The target, a bacterial phage integrase or one domain of it: MTPLRQRMLEDMGIRNFAENTQLSYVQQVSAFARYFDRSPEELGPEQVRVYQSHLVQTKKLAPSSVGTATAALRFLYRVTLKRDWR

The starting binder, a nanobody: DVQLVESGGGLVQPGGSLRLSCVASGFPVSDYNIGWVRQAPGKGLEWVSEIDSFDGIYYADSVKGRFAISRDNAKNTLYLQMNRLKPEDTAVYYCARGEIGEGGIKYAGQGTQVTVSS

Folding the sequences together gives this model.
């Protein structure tokens, strides 16, 4: 397990996220990382915006599904990586 | 320069196991999508397995439950544990980085031969 994935799981665990929510969030971050073929540590707000557009315009996901992906990425960058979120 | 070197292939009987290794240089295996593709005699490339930079793991349906991908980031090495091998698993196995199918693999090694036969 990468150190970043471990940190994110720990941060969610401290906040009493349900296990299904934790699994869903790490899966969303994996999909994001796979899409850009780079570590999320090297990505930022512009990549998140591009990815959100892809989910809406190319994959045509429902708003609730896009919302879940957005929430997972916001948690990663704001809580685990402690960065300003757009 | 990006370089990938596969090893661990060989001849095994059906039901046997092999562990393939891929030593990477020129990039950290932890930062990219990296995985395994194979080419059986007279056939095109078949995607086998992949791991992403957040430890998401993916398998082709034909190998799920039998193969396990992993990596050692400290050794910059990717592995494929292959169990319950079948004759149809006979192929040259390549460690690959980059998108498969979009103009082909960007980076791959020389391949390692796996032969499953009585």
């Amino acid at each position: 397990m990468t150190p970043l994935r471990q940190r994110m799981l720990e941060d969610m665990g401290i906040r009493n996220f349900a296990e299904n929510t934790q699994l869903s969030y790490v899966q969303q971050v994996s999909a994001f990382a796979r899409y850009f073929d780079r570590s999320p540590e090297e990505l930022g707000p512009e990549q998140v915006r591009v990815y959100q557009s892809h989910l809406v315009q190319t994959k045509k996901l429902a708003p609730s599904s896009v919302g879940t992906a957005t929430a997972a990425l916001r948690f990663l960058y704001r809580v685990t990586l402690k960065r300003d979120w757009r | 320069d990006v370089q990938l070197v596969e090893s661990g292939g060989g001849l095994v009987q059906p039901g046997g196991s092999l562990r393939l290794s891929c030593v990477a240089s020129g990039f950290p295996v932890s930062d990219y999508n990296i995985g395994w593709v194979r080419q059986a005699p007279g056939k095109g490339l078949e995607w086998v397995s992949e791991i992403d930079s957040f430890d998401g793991i993916y398998y082709a349906d034909s190998v799920k439950g039998r193969f396990a991908i992993s990596r050692d980031n400290a050794k910059n090495t990717l592995y494929l544990q292959m169990n319950r091998l079948k004759p149809e698993d006979t192929a040259v196995y390549y460690c690959a980085r980059g998108e498969i199918g979009e103009g082909g693999i960007k980076y791959a090694g020389q391949g390692t031969q796996v032969t499953v036969s009585s």

The site is a mostly helical surface of the target, where a hydrophobic patch (Leu4, Met8, Val26, Val29) adjoins a polar stretch (Ser30, Arg34, Asp37, Arg38, Ser39, Glu42). Numbering runs sequentially along each chain, with no antibody scheme, and all substitutions are in the binder. Every structure and effect here is computed, and none has been confirmed by experiment. Each mutant is built on the incumbent, the best design so far, and compared with it.

What does Tyr32→Arg do to affinity for the target? Predicted affinity increases. The tyrosine rests against target Arg38, whereas the arginine lies against both Arg38 and Asp37. A positive charge beside that aspartate plausibly outweighs repulsion from Arg38, as well as the loss of a backbone hydrogen bond between binder Asp31 and target Ser39. This mutant becomes the incumbent.

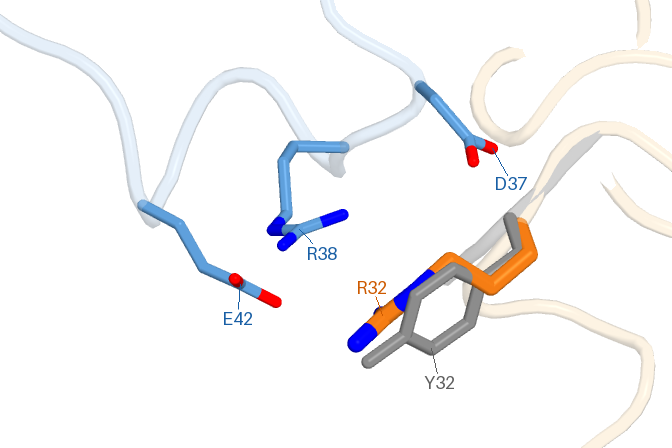
Tyr32→Arg, with the old side chain in gray, the new one in orange, and target Asp37, Arg38 and Glu42 in blue. Each close-up shows one of several predicted models, with close polar atoms joined by dashes; only those that persist from model to model count as bonds in the text.

Would Phe54→Ile/Gly98→Pro be expected to raise or lower binding? Lower it sharply, the prediction says. Phe54 spreads across the target's hydrophobic patch and reaches Pro40, while the smaller isoleucine packs against only Val29 and Ser30. Proline gives up the glycine's faint contact with target Asp37. Lost hydrophobic packing is a likely cause, though the proline may also strain its loop.

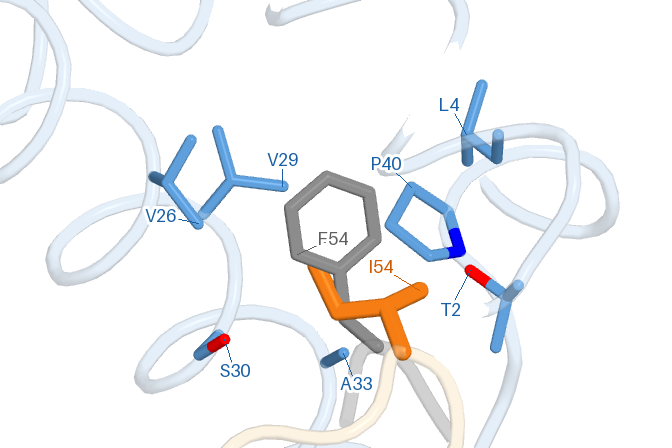
Phe54→Ile among target Leu4, Val26, Val29, Ser30 and Pro40.

Is Arg32→Leu/Gly56→Lys a favourable change for binding? No, it is predicted to be strongly unfavourable. The mutant cannot be placed reliably on the target, so its contacts are unknown. Leucine removes the charge beside target Asp37, and lysine adds bulk where the glycine backbone hydrogen-bonds to target Ser30. Either could be responsible.

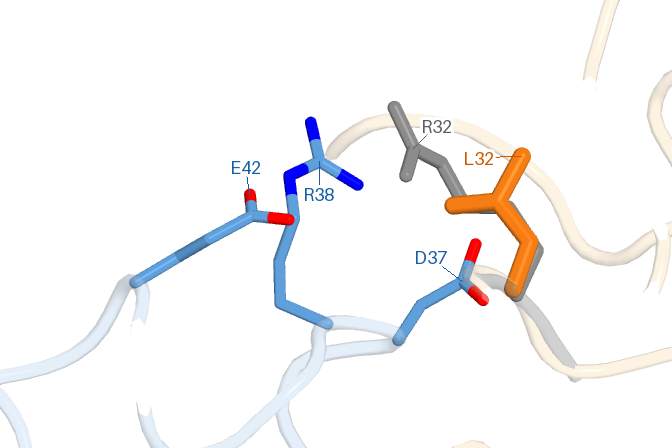
Arg32→Leu, laid onto the earlier design's pose, with target Asp37, Arg38 and Glu42.

Would Ser53→Ala/Gly101→Ser make the binder better? Probably, yes: modelled binding improves. Ser53 hydrogen-bonds to the backbone of target Arg38 and Ser39, and alanine nestles against those residues instead. Binder position 101 only grazes target Arg34, before and after. A methyl group may suit position 53 better than a hydroxyl that must shed water, but the two substitutions cannot be separated. Both are carried forward.

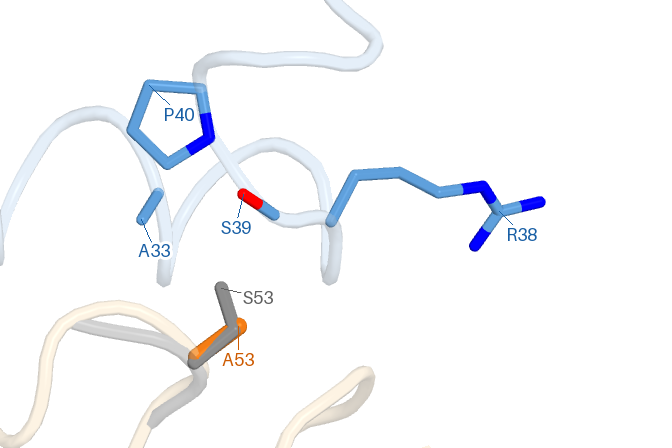
Ser53→Ala beside target Ala33, Arg38, Ser39 and Pro40.

Does Tyr58→Phe cost us anything in binding? Yes, a great deal of predicted binding is lost. Both rings lie against target Arg34, but the backbone hydrogen bond from binder Gly56 to target Ser30 disappears. The contacts hardly explain so large a drop; perhaps the tyrosine hydroxyl helps seat the binder on this polar surface.

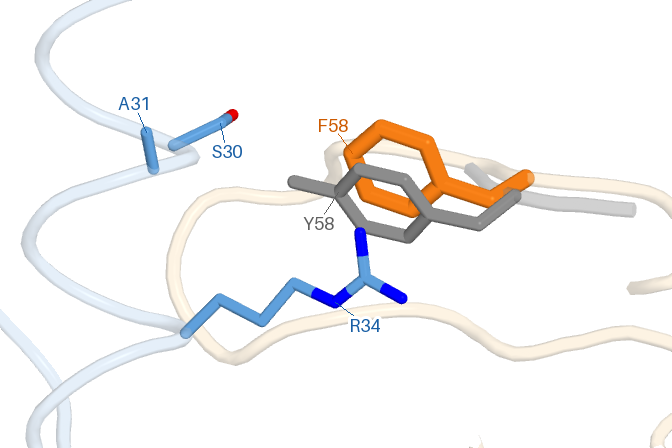
Tyr58→Phe beside target Ser30, Ala31 and Arg34.

What is the effect of Arg32→Tyr/Asp52→Asn on affinity? Computed affinity decreases greatly, and no dependable pose emerges. Tyrosine undoes the earlier gain at position 32, while asparagine neutralises a side chain lying against target Ser30 and Arg34. The mutant may suffer from losing two charges that each complement the target.

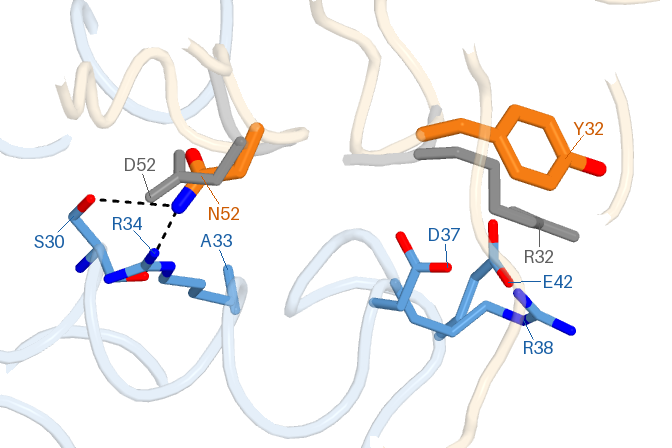
Arg32→Tyr/Asp52→Asn with target Ser30, Arg34, Asp37 and Arg38.

Relative to the incumbent, should Asp31→Gly/Gly104→Asn raise or lower binding? It is expected to raise it. Asp31 sits near target Glu42, another negative charge; glycine removes that pairing and restores the backbone hydrogen bond to target Ser39. Position 104 makes no lasting contact in either form. Meanwhile, binder Asp52 gains a hydrogen bond to target Ser30 and takes over from binder Glu50 in a salt bridge to target Arg34. Relief of repulsion is a reasonable explanation, although Asn104 could act indirectly. Both substitutions join the incumbent.

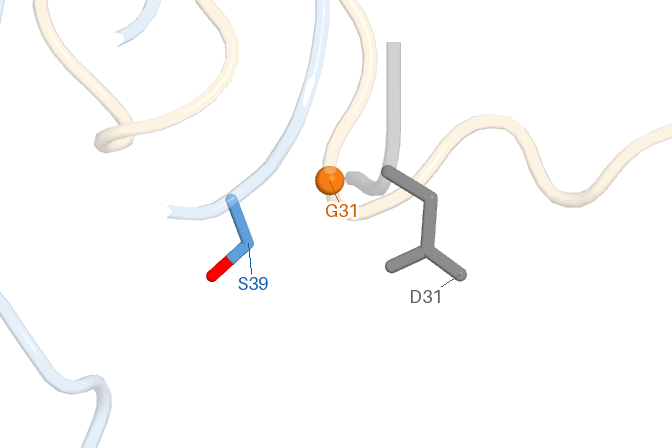
Asp31→Gly beside target Ser39.

Could you say whether Arg32→Tyr/Phe54→His favours binding? It is modelled as highly unfavourable, with no trustworthy placement on the target. In the incumbent, Arg32 now forms a salt bridge with target Glu42, and Phe54 also reaches target Leu76. Tyrosine cannot make that bridge, and the smaller, more polar histidine is probably a poor match for the hydrophobic patch.

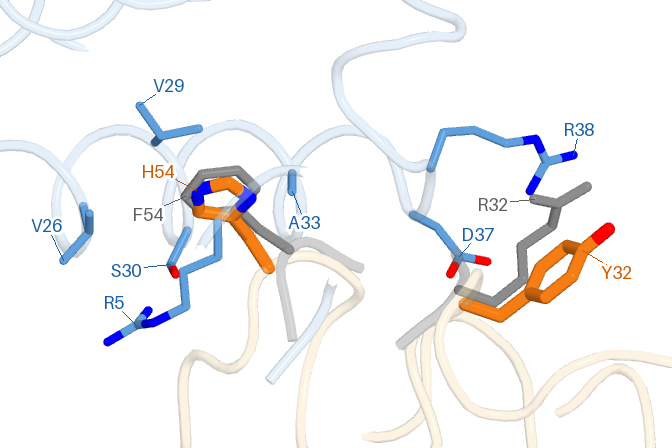
Arg32→Tyr/Phe54→His with target Val26, Val29, Asp37 and Arg38.

Would Asn33→Lys improve the binder? Probably not; it looks far worse in the prediction. Lysine keeps the asparagine's hydrogen bonds with target Arg34 and Asp37 but no longer packs against Arg34. Binder Gly31, Arg32 and Asp52 also lose their respective bonds to target Ser39, Glu42 and Ser30. A long, positive side chain next to Arg34 seems to unsettle the surrounding interface.

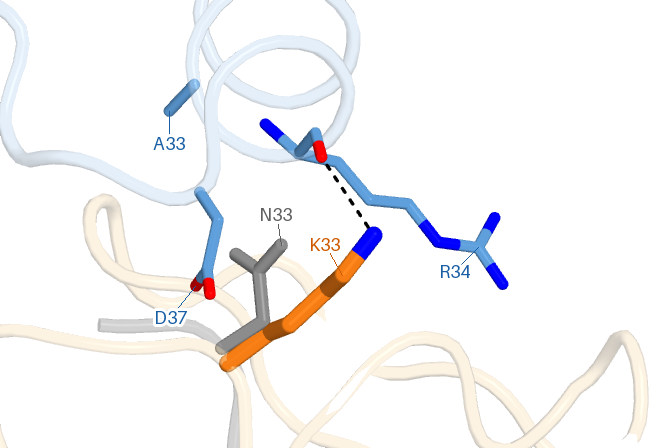
Asn33→Lys beside target Ala33, Arg34 and Asp37.

Is there any cost in binding to Asp52→Asn/Phe54→Arg? Yes, the predicted loss is large. The pose is too uncertain to show new contacts. Asparagine cannot keep the salt bridge to target Arg34, and arginine would bring a charge into the target's hydrophobic patch, so both substitutions are suspects.

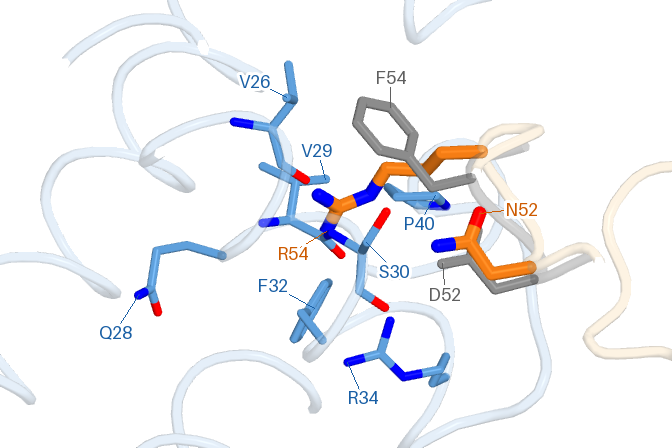
Asp52→Asn/Phe54→Arg, laid onto the earlier design's pose, with target Val26, Val29, Ser30 and Arg34.

How does Asn33→Pro/Phe54→Leu affect affinity? Modelled affinity falls steeply, and the binder finds no convincing position. Proline lacks the backbone NH that Asn33 probably offers to target Asp37. Leucine is hydrophobic but may cover less of the patch than the phenylalanine ring does. Their shares of the loss are unknown.

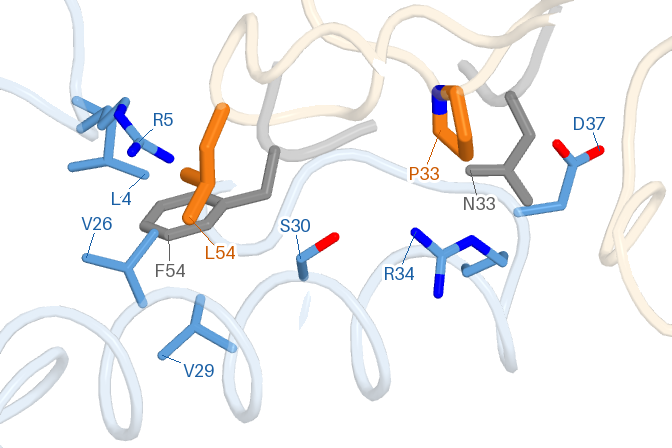
Asn33→Pro/Phe54→Leu with target Leu4, Val26, Val29, Arg34 and Asp37.

Would binding rise or fall with Arg32→Tyr/Ala53→Ser? It is expected to fall a long way. Tyrosine still touches target Asp37 and Arg38 but forfeits the salt bridge to Glu42. Serine regains its hydrogen bonds to the target backbone while losing contact with target Ala33, and binder Asp52 loses its salt bridge. Added hydrogen bonds, it appears, need not repay lost packing and charge pairing.

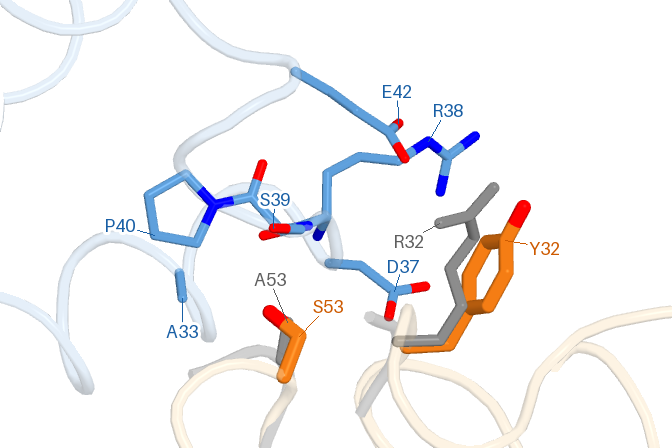
Arg32→Tyr/Ala53→Ser with target Ala33, Asp37, Arg38, Ser39 and Glu42.

Is Gly98→Asp favourable for binding the target? No, the computed effect is unfavourable. Glycine just brushes target Asp37, whereas aspartate sets a second negative charge beside it. The salt bridges of binder Arg32 and Asp52 are also lost, which suggests that repulsion shifts the binder.

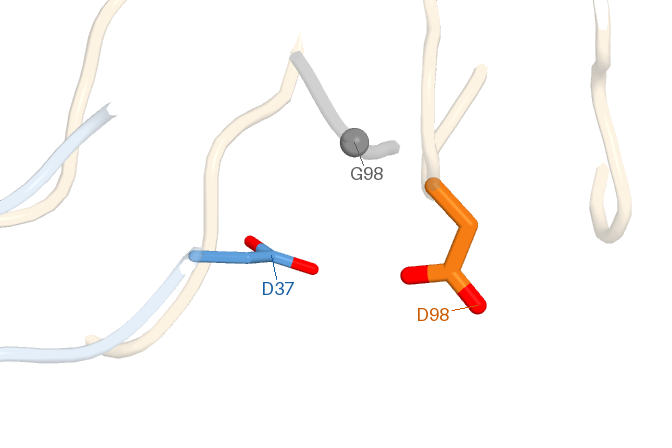
Gly98→Asp beside target Asp37.

Would Gly31→Ser/Asn33→Phe give a better binder? Probably not; predicted binding is much weaker. Serine makes only glancing contacts in place of the backbone hydrogen bond to target Ser39. Phenylalanine still leans on target Arg34 but loses the hydrogen bond to its backbone and the packing against Asp37. Either substitution may loosen this loop's hold.

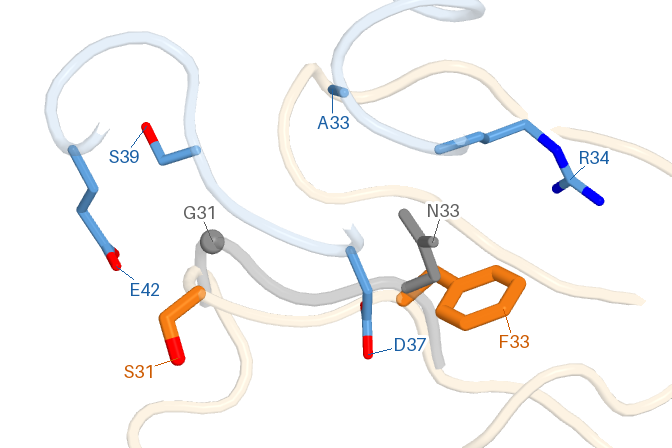
Gly31→Ser/Asn33→Phe with target Arg34, Asp37, Ser39 and Glu42.

Do we give up any binding with Arg32→Tyr/Asn33→Thr? Yes, computed binding drops heavily. Tyrosine keeps only the contact with target Arg38. Threonine retains the hydrogen bond from its own backbone to target Asp37 but loses hold of Arg34, perhaps because it is too short to reach.

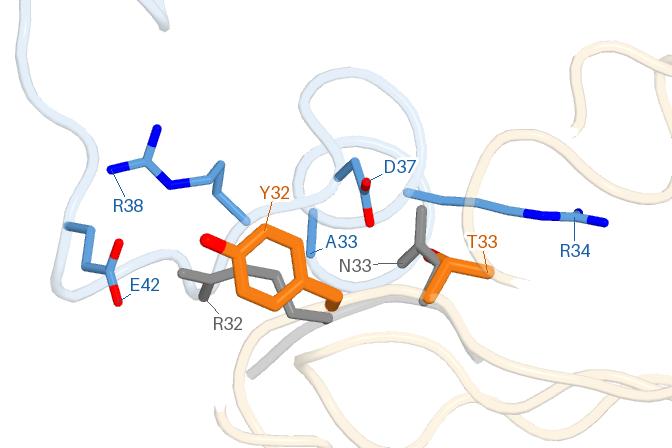
Arg32→Tyr/Asn33→Thr with target Arg34, Asp37, Arg38 and Glu42.

What happens to affinity with Asn33→Thr/Glu102→Arg? Predicted affinity decreases markedly. Threonine adds a hydrogen bond to target Asp37 but again lets go of Arg34. Glu102 has no stable contact, and its replacement merely skims target Tyr35. The contacts point toward position 33, although an effect of Arg102 cannot be excluded.

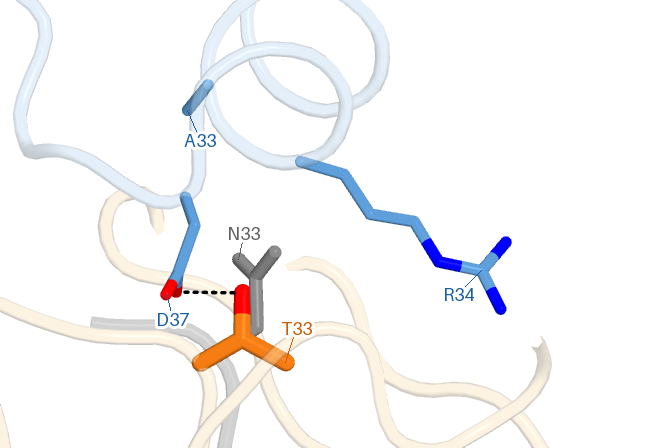
Asn33→Thr beside target Ala33, Arg34 and Asp37.

The best design overall carries Asp31→Gly/Tyr32→Arg/Ser53→Ala/Gly101→Ser/Gly104→Asn. It is predicted to bind far better than the starting nanobody, and its interface is modelled with confidence.

Its sequence: DVQLVESGGGLVQPGGSLRLSCVASGFPVSGRNIGWVRQAPGKGLEWVSEIDAFDGIYYADSVKGRFAISRDNAKNTLYLQMNRLKPEDTAVYYCARGEISEGNIKYAGQGTQVTVSS

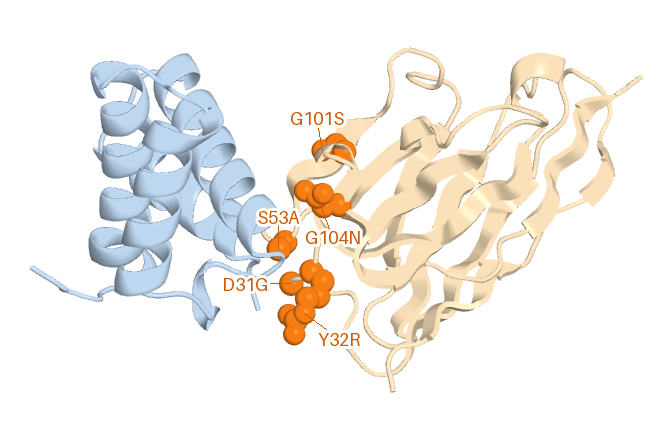
The whole final complex, with the target in pale blue, the binder in pale orange and the side chains that differ from the start as orange spheres.

Against this target, the predictions favour an aromatic anchor beside well-matched polar contacts. Binder Phe54 covers the hydrophobic patch. Binder Asp52 and Tyr58 both hydrogen-bond to target Ser30 and engage Arg34, the first through a salt bridge and the second through a hydrogen bond, which may explain why the tyrosine hydroxyl matters. Binder Asn33, with its compact neutral amide, links target Arg34 and Asp37. Positive side chains suit the target's acids despite its nearby Arg38: binder Arg32 pairs with Glu42, and binder Arg97 and Lys106 with Asp37. Small residues appear to suit binder positions 31 and 53, glycine and alanine respectively, though neither is tested alone.

The predictions argue against removing the hydroxyl of binder Tyr58, placing lysine at position 33, or putting an acid at position 98 beside target Asp37. Every mutant that replaces binder Arg32, Asn33, Asp52 or Phe54 also fares far worse, mostly in paired substitutions, so the modelling favours keeping them all.